Designing a nanobody against a Chloroflexota nitroreductase

The target is a nitroreductase from Chloroflexota: MHKREDAYILTQQSRWWQRLVKRIGATDGGAWLFSHTIHRIDTPILRLTQGRYSLTELLSGLPVVTLTAIGAKSGQPRAVPLVALPNGNGMVLIASSFGRSRHPAWYYNLRANPQAMLTFDGQTRLYIAREAEGAEREKYWQLAIERYIGFAGYQERAGHRRIPVMLLTPV

The binder starts as this nanobody, numbered sequentially along its chain: QVQLQESGGGLVQAGGSLRLSCVASGRTYGLNSQVWFRQAPGKERKFVAAILLGSPFYAESVKGRFTISRDNAKNTVHLQMNSLKPEDTAVYYCHSFDSEDLRQYWGKGTQVTVSS

A model of the two together, with the target as the first chain:
């Protein structure tokens, strides 16, 4: 099972301009632009198209979904666009924050309430999240950087913060 | 610890309406969510509607036609299904997640059949 899921992640191909965009996005300036583009431009596109289209996904080839989780402090739904890596019938989310020093709010929200919605390809589905640990975390981390080397750069920028890897299983 | 029971299914003509209910019993204090799923014959189970900590969510295929609500009597969730179509034919399941024991609970399902 894991070998087939790993192969699925690895078989996602990028077009030549998507590879270029990913290389630019791995730089410090590109990461800044990437983080603001996904937040400002993709949020309305994803909302209006039910996760069918994303400018970030078009340009980079990295899958983008909308995660809706319940805010740990507010108790209200919080929707955020983010890169999700398919893993069998589930998803792998990397809590990179583009290398910033603190974990993203959605990580804490999932820790507090592990049920969340993912919206992509015109569908909204319920998932339950867990944090990968030890060898499992390292396996999915390595697969993630094979898909997008920018994650390794984000780890360097994050300093001593070990970037969490979240595994989401559909209900 | 928690038991969920659906009711309100049946046969209805296209364009008609049905109201499903899901009653939770047992230790219900830790339940954060109540969710409806449906499963058509030969297909995988799909999300229909949810209340997560009081906020409603809908699958796109039912948005504007279905309304999920929580009864003031607590521990009962309703699914008002209007403008029913034959593709809404399925067994409808109630689901809850208990944040204290981290367990999922399922009802046994109620059949909804929409004739053309």
């Amino acid at each position: 099972m894991h070998k087939r899921e790993d192969a699925y992640i690895l078989t996602q191909q990028s077009r030549w301009w998507q590879r270029l965009v990913k290389r630019i996005g791995a730089t410090d300036g590109g990461a800044w632009l990437f983080s603001h583009t996904i937040h400002r431009i993709d949020t309305p596109i994803l909302r209006l198209t039910q996760g069918r289209y994303s400018l970030t996904e078009l340009l980079s080839g990295l899958p983008v979904v909308t995660l809706t989780a319940i805010g740990a402090k507010s108790g209200q739904p919080r929707a955020v666009p983010l890169v999700a890596l398919p893993n069998g019938n589930g998803m792998v989310l990397i809590a990179s924050s583009f290398g910033r020093s603190r974990h993203p709010a959605w990580y804490y929200n999932l820790r507090a309430n592990p049920q969340a919605m993912l919206t992509f390809d015109g569908q909204t589905r319920l998932y339950i999240a867990r944090e990968a640990e030890g060898a499992e975390r390292e396996k999915y981390w390595q697969l993630a950087i094979e898909r997008y080397i920018g994650f390794a750069g984000y780890q360097e920028r994050a300093g001593h913060r070990r970037i969490p890897v979240m595994l989401l299983t559909p209900v | 610890q928690v038991q969920l029971q659906e009711s309100g299914g049946g046969l209805v003509q296209a364009g008609g309406s049905l109201r499903l209910s899901c009653v939770a019993s047992g230790r219900t204090y830790g339940l954060n969510s109540q969710v409806w799923f449906r499963q058509a014959p030969g297909k995988e189970r799909k999300f229909v509607a949810a209340i997560l900590l009081g906020s409603p969510f809908y699958a796109e295929s039912v948005k504007g036609r279905f309304t999920i609500s929580r009864d003031n009597a607590k521990n009962t969730v309703h699914l008002q299904m209007n403008s029913l179509k034959p593709e809404d034919t399925a067994v409808y399941y109630c689901h809850s997640f208990d944040s204290e024991d981290l367990r999922q609970y399922w009802g046994k399902g109620t059949q909804v059949t929409v004739s053309s």

However believable they look, the structures and binding effects described here are computed, not measured.

What does F57W do in the binder's CDR2 loop? This mutant scores far below its parent, the starting design. F57 rests against the target's P77 and M117, and with tryptophan there the binder has no reliably predicted position on the target. The larger double ring may not fit where a phenyl ring does.

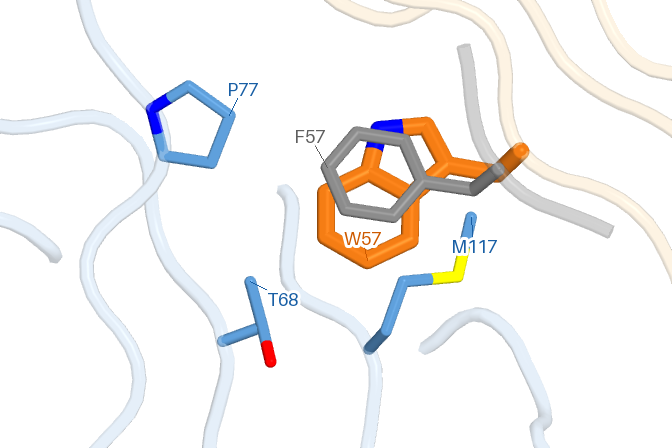
F57W, with the old side chain in gray, the new one in orange, and target residues T68, P77 and M117 in blue. These views use one predicted model apiece and draw its polar contacts as dashes; the discussion ignores those that don't recur across predictions.

How about S33R, in CDR1? It too scores far below the parent. S33 makes a hydrogen bond to the target's Q115, while the arginine version yields no trustworthy complex. Arginine can donate hydrogen bonds, but it is probably too long to stand in for serine here.

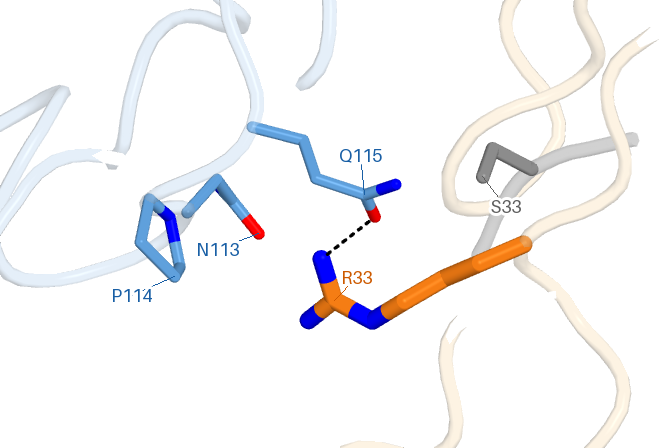
S33R beside target residues N113, P114 and Q115.

Does L52I, in CDR2, make a difference? The mutant scores above the parent and takes its place. Leucine leans on the target's I70, whereas isoleucine only grazes I70, N113, Q115, M117 and L126. Moving the branch closer to the backbone may suit the local shape, though such light contacts do not clearly explain the gain.

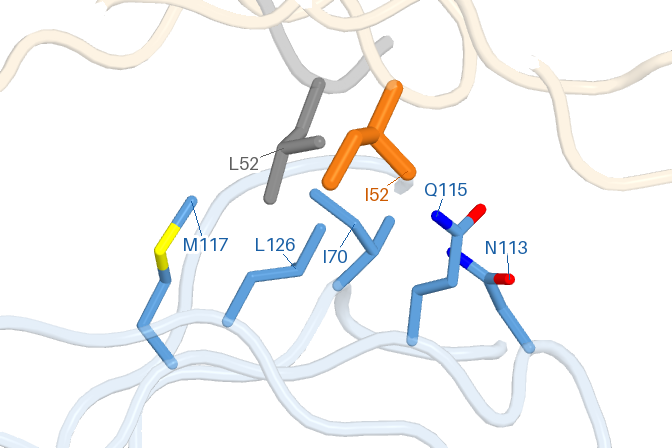
L52I among target residues I70, N113, Q115, M117 and L126.

What happens with F97Y, in CDR3? It scores below the new parent. Both rings lie against the target's P114, Q115 and I128, and the binder's I52 even gains firmer contact with target I70. The contacts leave the drop unexplained, but one possibility is that the added hydroxyl gives up water without finding a partner.

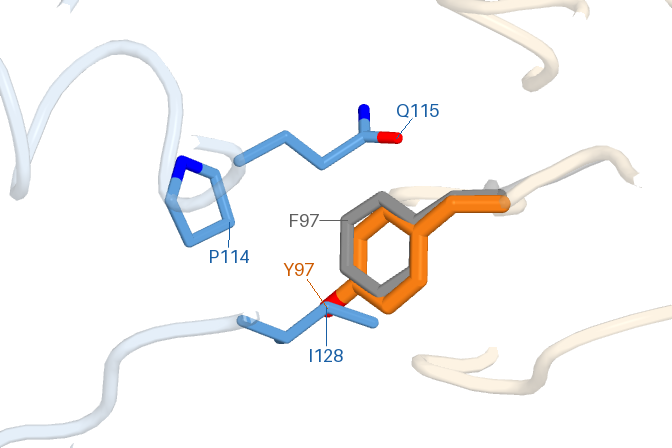
F97Y with target residues P114, Q115 and I128.

How does L53F fare in CDR2? This one scores below the parent. Leucine touches both I70 and N113 on the target, and phenylalanine keeps only N113. The binder's I52 settles against I70 instead, apparently without making up the difference. A branched side chain may span the two target residues better than a flat ring.

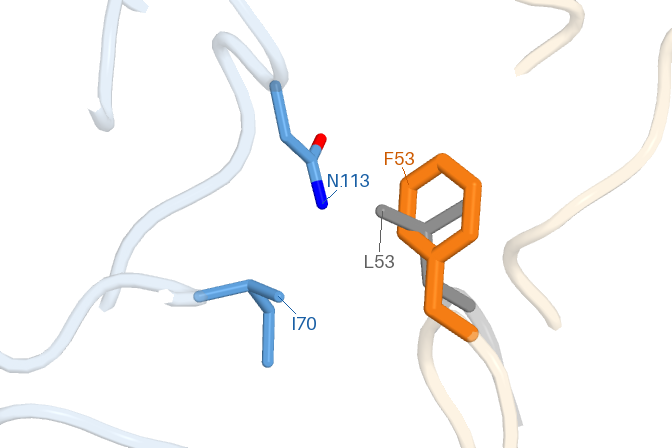
L53F next to target residues I70 and N113.

What does S33N do in CDR1? The mutant scores far below the parent. Serine's hydrogen bond to target Q115 gives way to a complex too uncertain to interpret. Asparagine is polar, neutral and only modestly larger, which suggests that this site depends on serine's particular size and geometry.

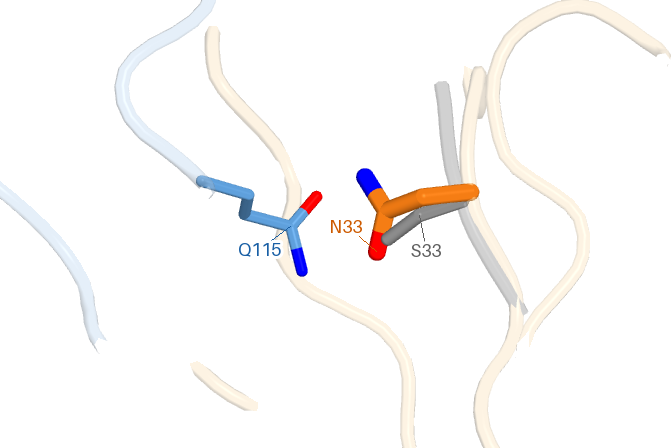
S33N laid onto the parent's pose, with target residue Q115.

And if S33E is paired with F97S? Together they score far below the parent. The original residues supply the hydrogen bond to target Q115 and a ring against P114, Q115 and I128, and without them no dependable binding mode emerges. Either the added charge and bulk or the missing ring could be responsible.

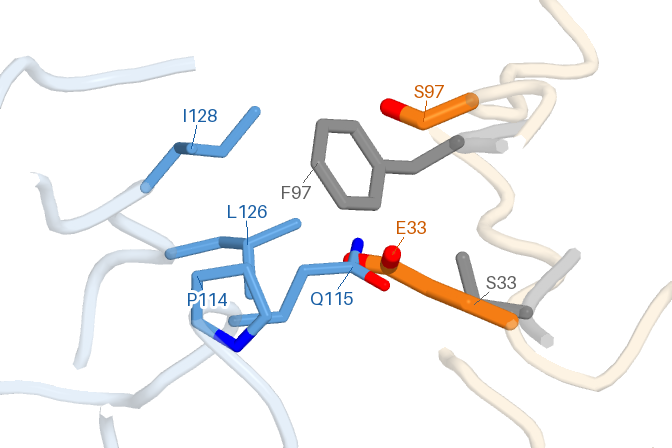
S33E and F97S laid onto the parent's pose, with target residues P114, Q115, L126 and I128.

What about S33P with F97V? This pair also scores far below the parent, and its placement on the target is unresolved. Proline has no hydroxyl to offer target Q115 and constrains the backbone, while valine has less surface than phenylalanine for covering target P114 and I128. Their effects cannot be separated here.

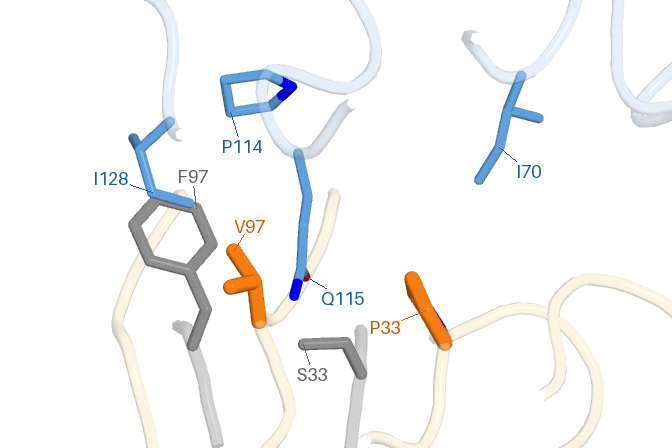
S33P and F97V near target residues I70, P114, Q115 and I128.

Where does Q104V, in CDR3, land? It scores far below the parent. Q104 lies against the target's I128, so a hydrophobic replacement might seem suitable, yet the mutant has no convincing predicted complex. Valine may be too short to reach, or its branching may disturb the loop.

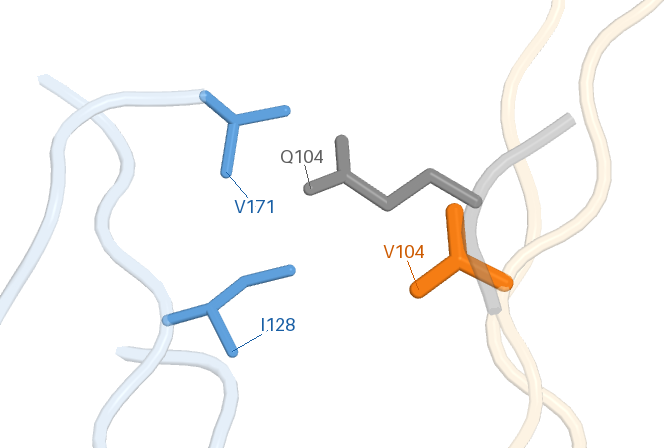
Q104V with target residues I128 and V171.

What comes of L102R, in the same loop? It scores above the parent and is carried forward alongside L52I. Leucine has no consistent contact with the target, but arginine forms a hydrogen bond to the backbone of target A129. Its long side chain, tipped with donors, is well suited to reaching a backbone carbonyl, and that added link probably accounts for the gain.

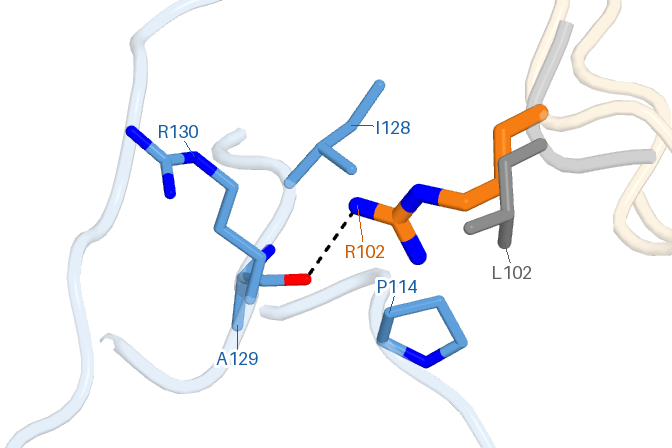
L102R with target residues P114, I128, A129 and R130.

How does CDR2 respond to I52W with F57V? The double mutant scores far below the parent. In the parent, I52 meets target Q115 and F57 covers target I70, P77 and M117, but the mutant cannot be placed with confidence. Crowding at position 52 and a gap at 57 are both plausible causes.

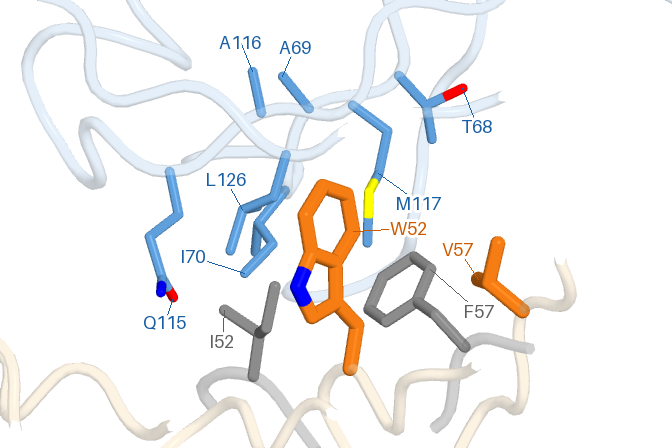
I52W and F57V amid target residues including I70, Q115, M117 and L126.

What do S55A and P56I do together? They score above the parent, and both are kept. S55 touches the target's P77, while alanine contacts both P77 and I70, a nonpolar pair that should suit its methyl group. Position 56 makes no lasting target contact as either residue, although replacing proline could let the loop adjust. Neither change is tested alone, so the credit belongs to the pair.

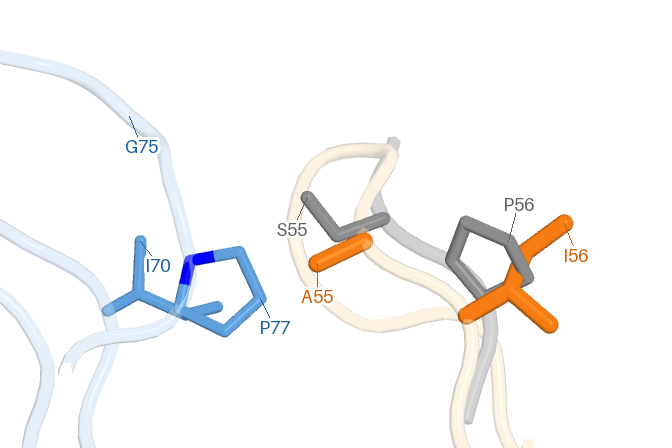
S55A and P56I beside target residues I70, G75 and P77.

What is the effect of A50L, also in CDR2? The mutant scores below the parent. Alanine just brushes target M117, and leucine reaches target L126. Elsewhere, binder E44 gains a salt bridge to target R125, but binder L53 loses target I70 and binder E60 loses target Q50. The extra bulk seems to shift the interface, costing more than the new contacts return.

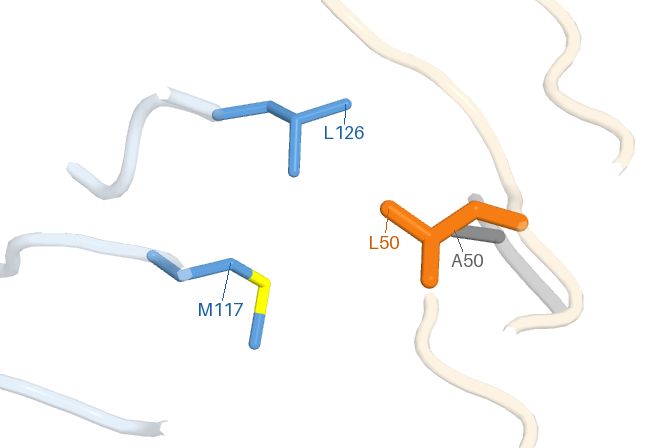
A50L with target residues M117 and L126.

How does N32Y, in CDR1, combine with I52T? The combination scores far below the parent. In that parent, N32 forms a hydrogen bond to target Q115, and I52 sits against target I70 and Q115. The mutant gives no reliable arrangement to inspect. A bulky ring at 32 or a smaller, more polar residue at 52 could each upset the fit around Q115.

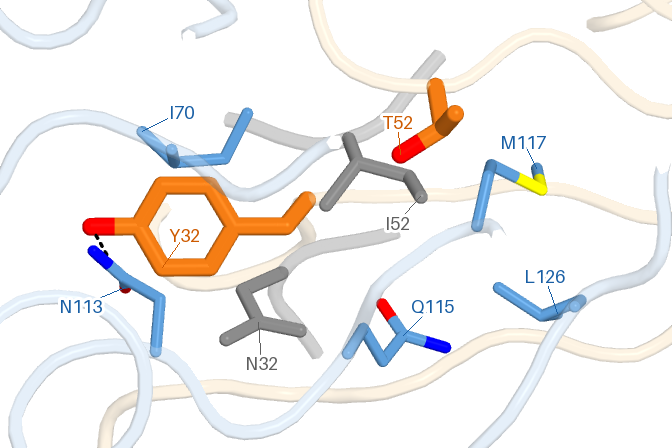
N32Y and I52T with target residues I70, N113, Q115, M117 and L126.

What follows from S33Y together with S99F, in CDR3? This mutant scores far below the parent, with no clear predicted placement. S33 loses the small side chain that bonds to target Q115, while S99 has no regular target contact to lose. The earlier single changes make position 33 the likelier culprit, though S99F may contribute.

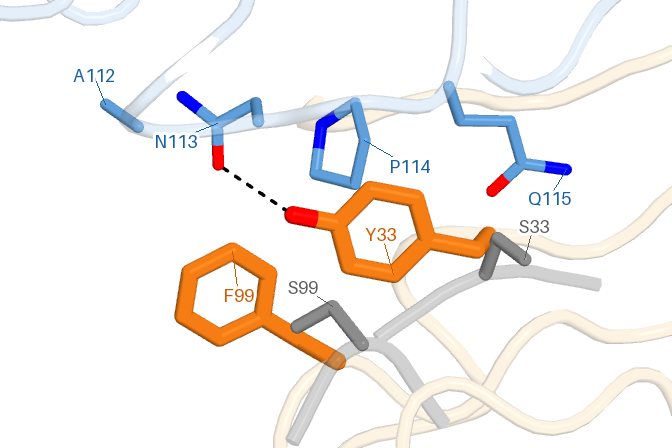
S33Y and S99F near target residues A112, N113, P114 and Q115.

Does V35I, in CDR1, matter? It scores below the parent. Valine and isoleucine both press against target L126, but the mutant loses the contact between binder E60 and target Q50. One extra carbon may be enough to nudge the two surfaces out of alignment.

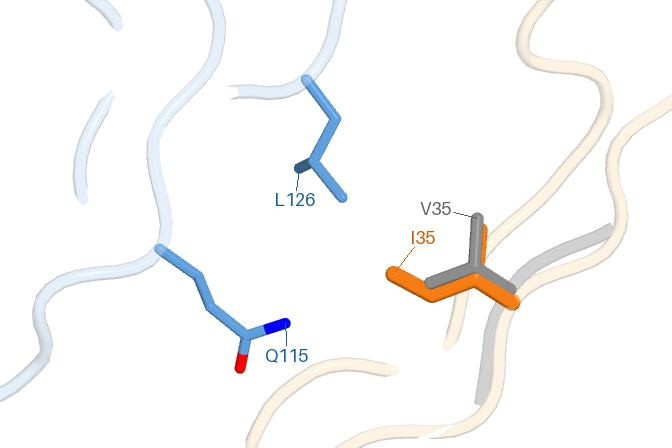
V35I beside target residues Q115 and L126.

The best design overall carries L52I, S55A, P56I and L102R. It scores far above the starting nanobody, and its interface is predicted with confidence. Its sequence is: QVQLQESGGGLVQAGGSLRLSCVASGRTYGLNSQVWFRQAPGKERKFVAAIILGAIFYAESVKGRFTISRDNAKNTVHLQMNSLKPEDTAVYYCHSFDSEDRRQYWGKGTQVTVSS

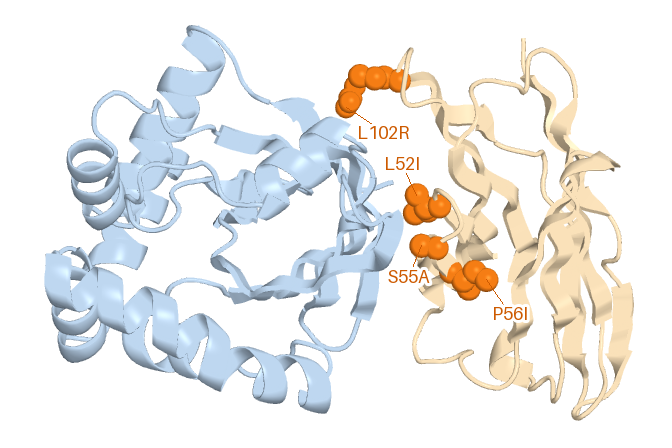
The final complex, with the target in pale blue, the binder in pale orange, and side chains that differ from the start as orange spheres.

Against this target, the predictions favor small polar side chains aimed at Q115, surrounded by closely fitted, mostly nonpolar contacts. The binder's N32 and S33 supply the hydrogen bonds, and every mutant that replaces S33 scores far below its parent. Phenylalanine is preferred at binder position 57, over target P77 and M117, and at 97, over target P114, Q115 and I128. Aliphatic side chains at binder positions 52, 53 and 55 gather around target I70, and valine at 35 suits target L126.

In CDR3, reach appears to help, with Q104 lying against target I128 and R102 bonding to the backbone of target A129. The binder's F37, F47, E60, H95 and W106 complete the modelled interface against target Q50, M117, L126 and V171, though no alternatives to them are tested.

The predictions argue against adding bulk at binder positions 33, 35, 50, 53, 57 and 97, and against shortening Q104 to valine. They favor keeping those residues, reshaping CDR2 modestly, and adding a hydrogen bond from a position that otherwise makes little contact.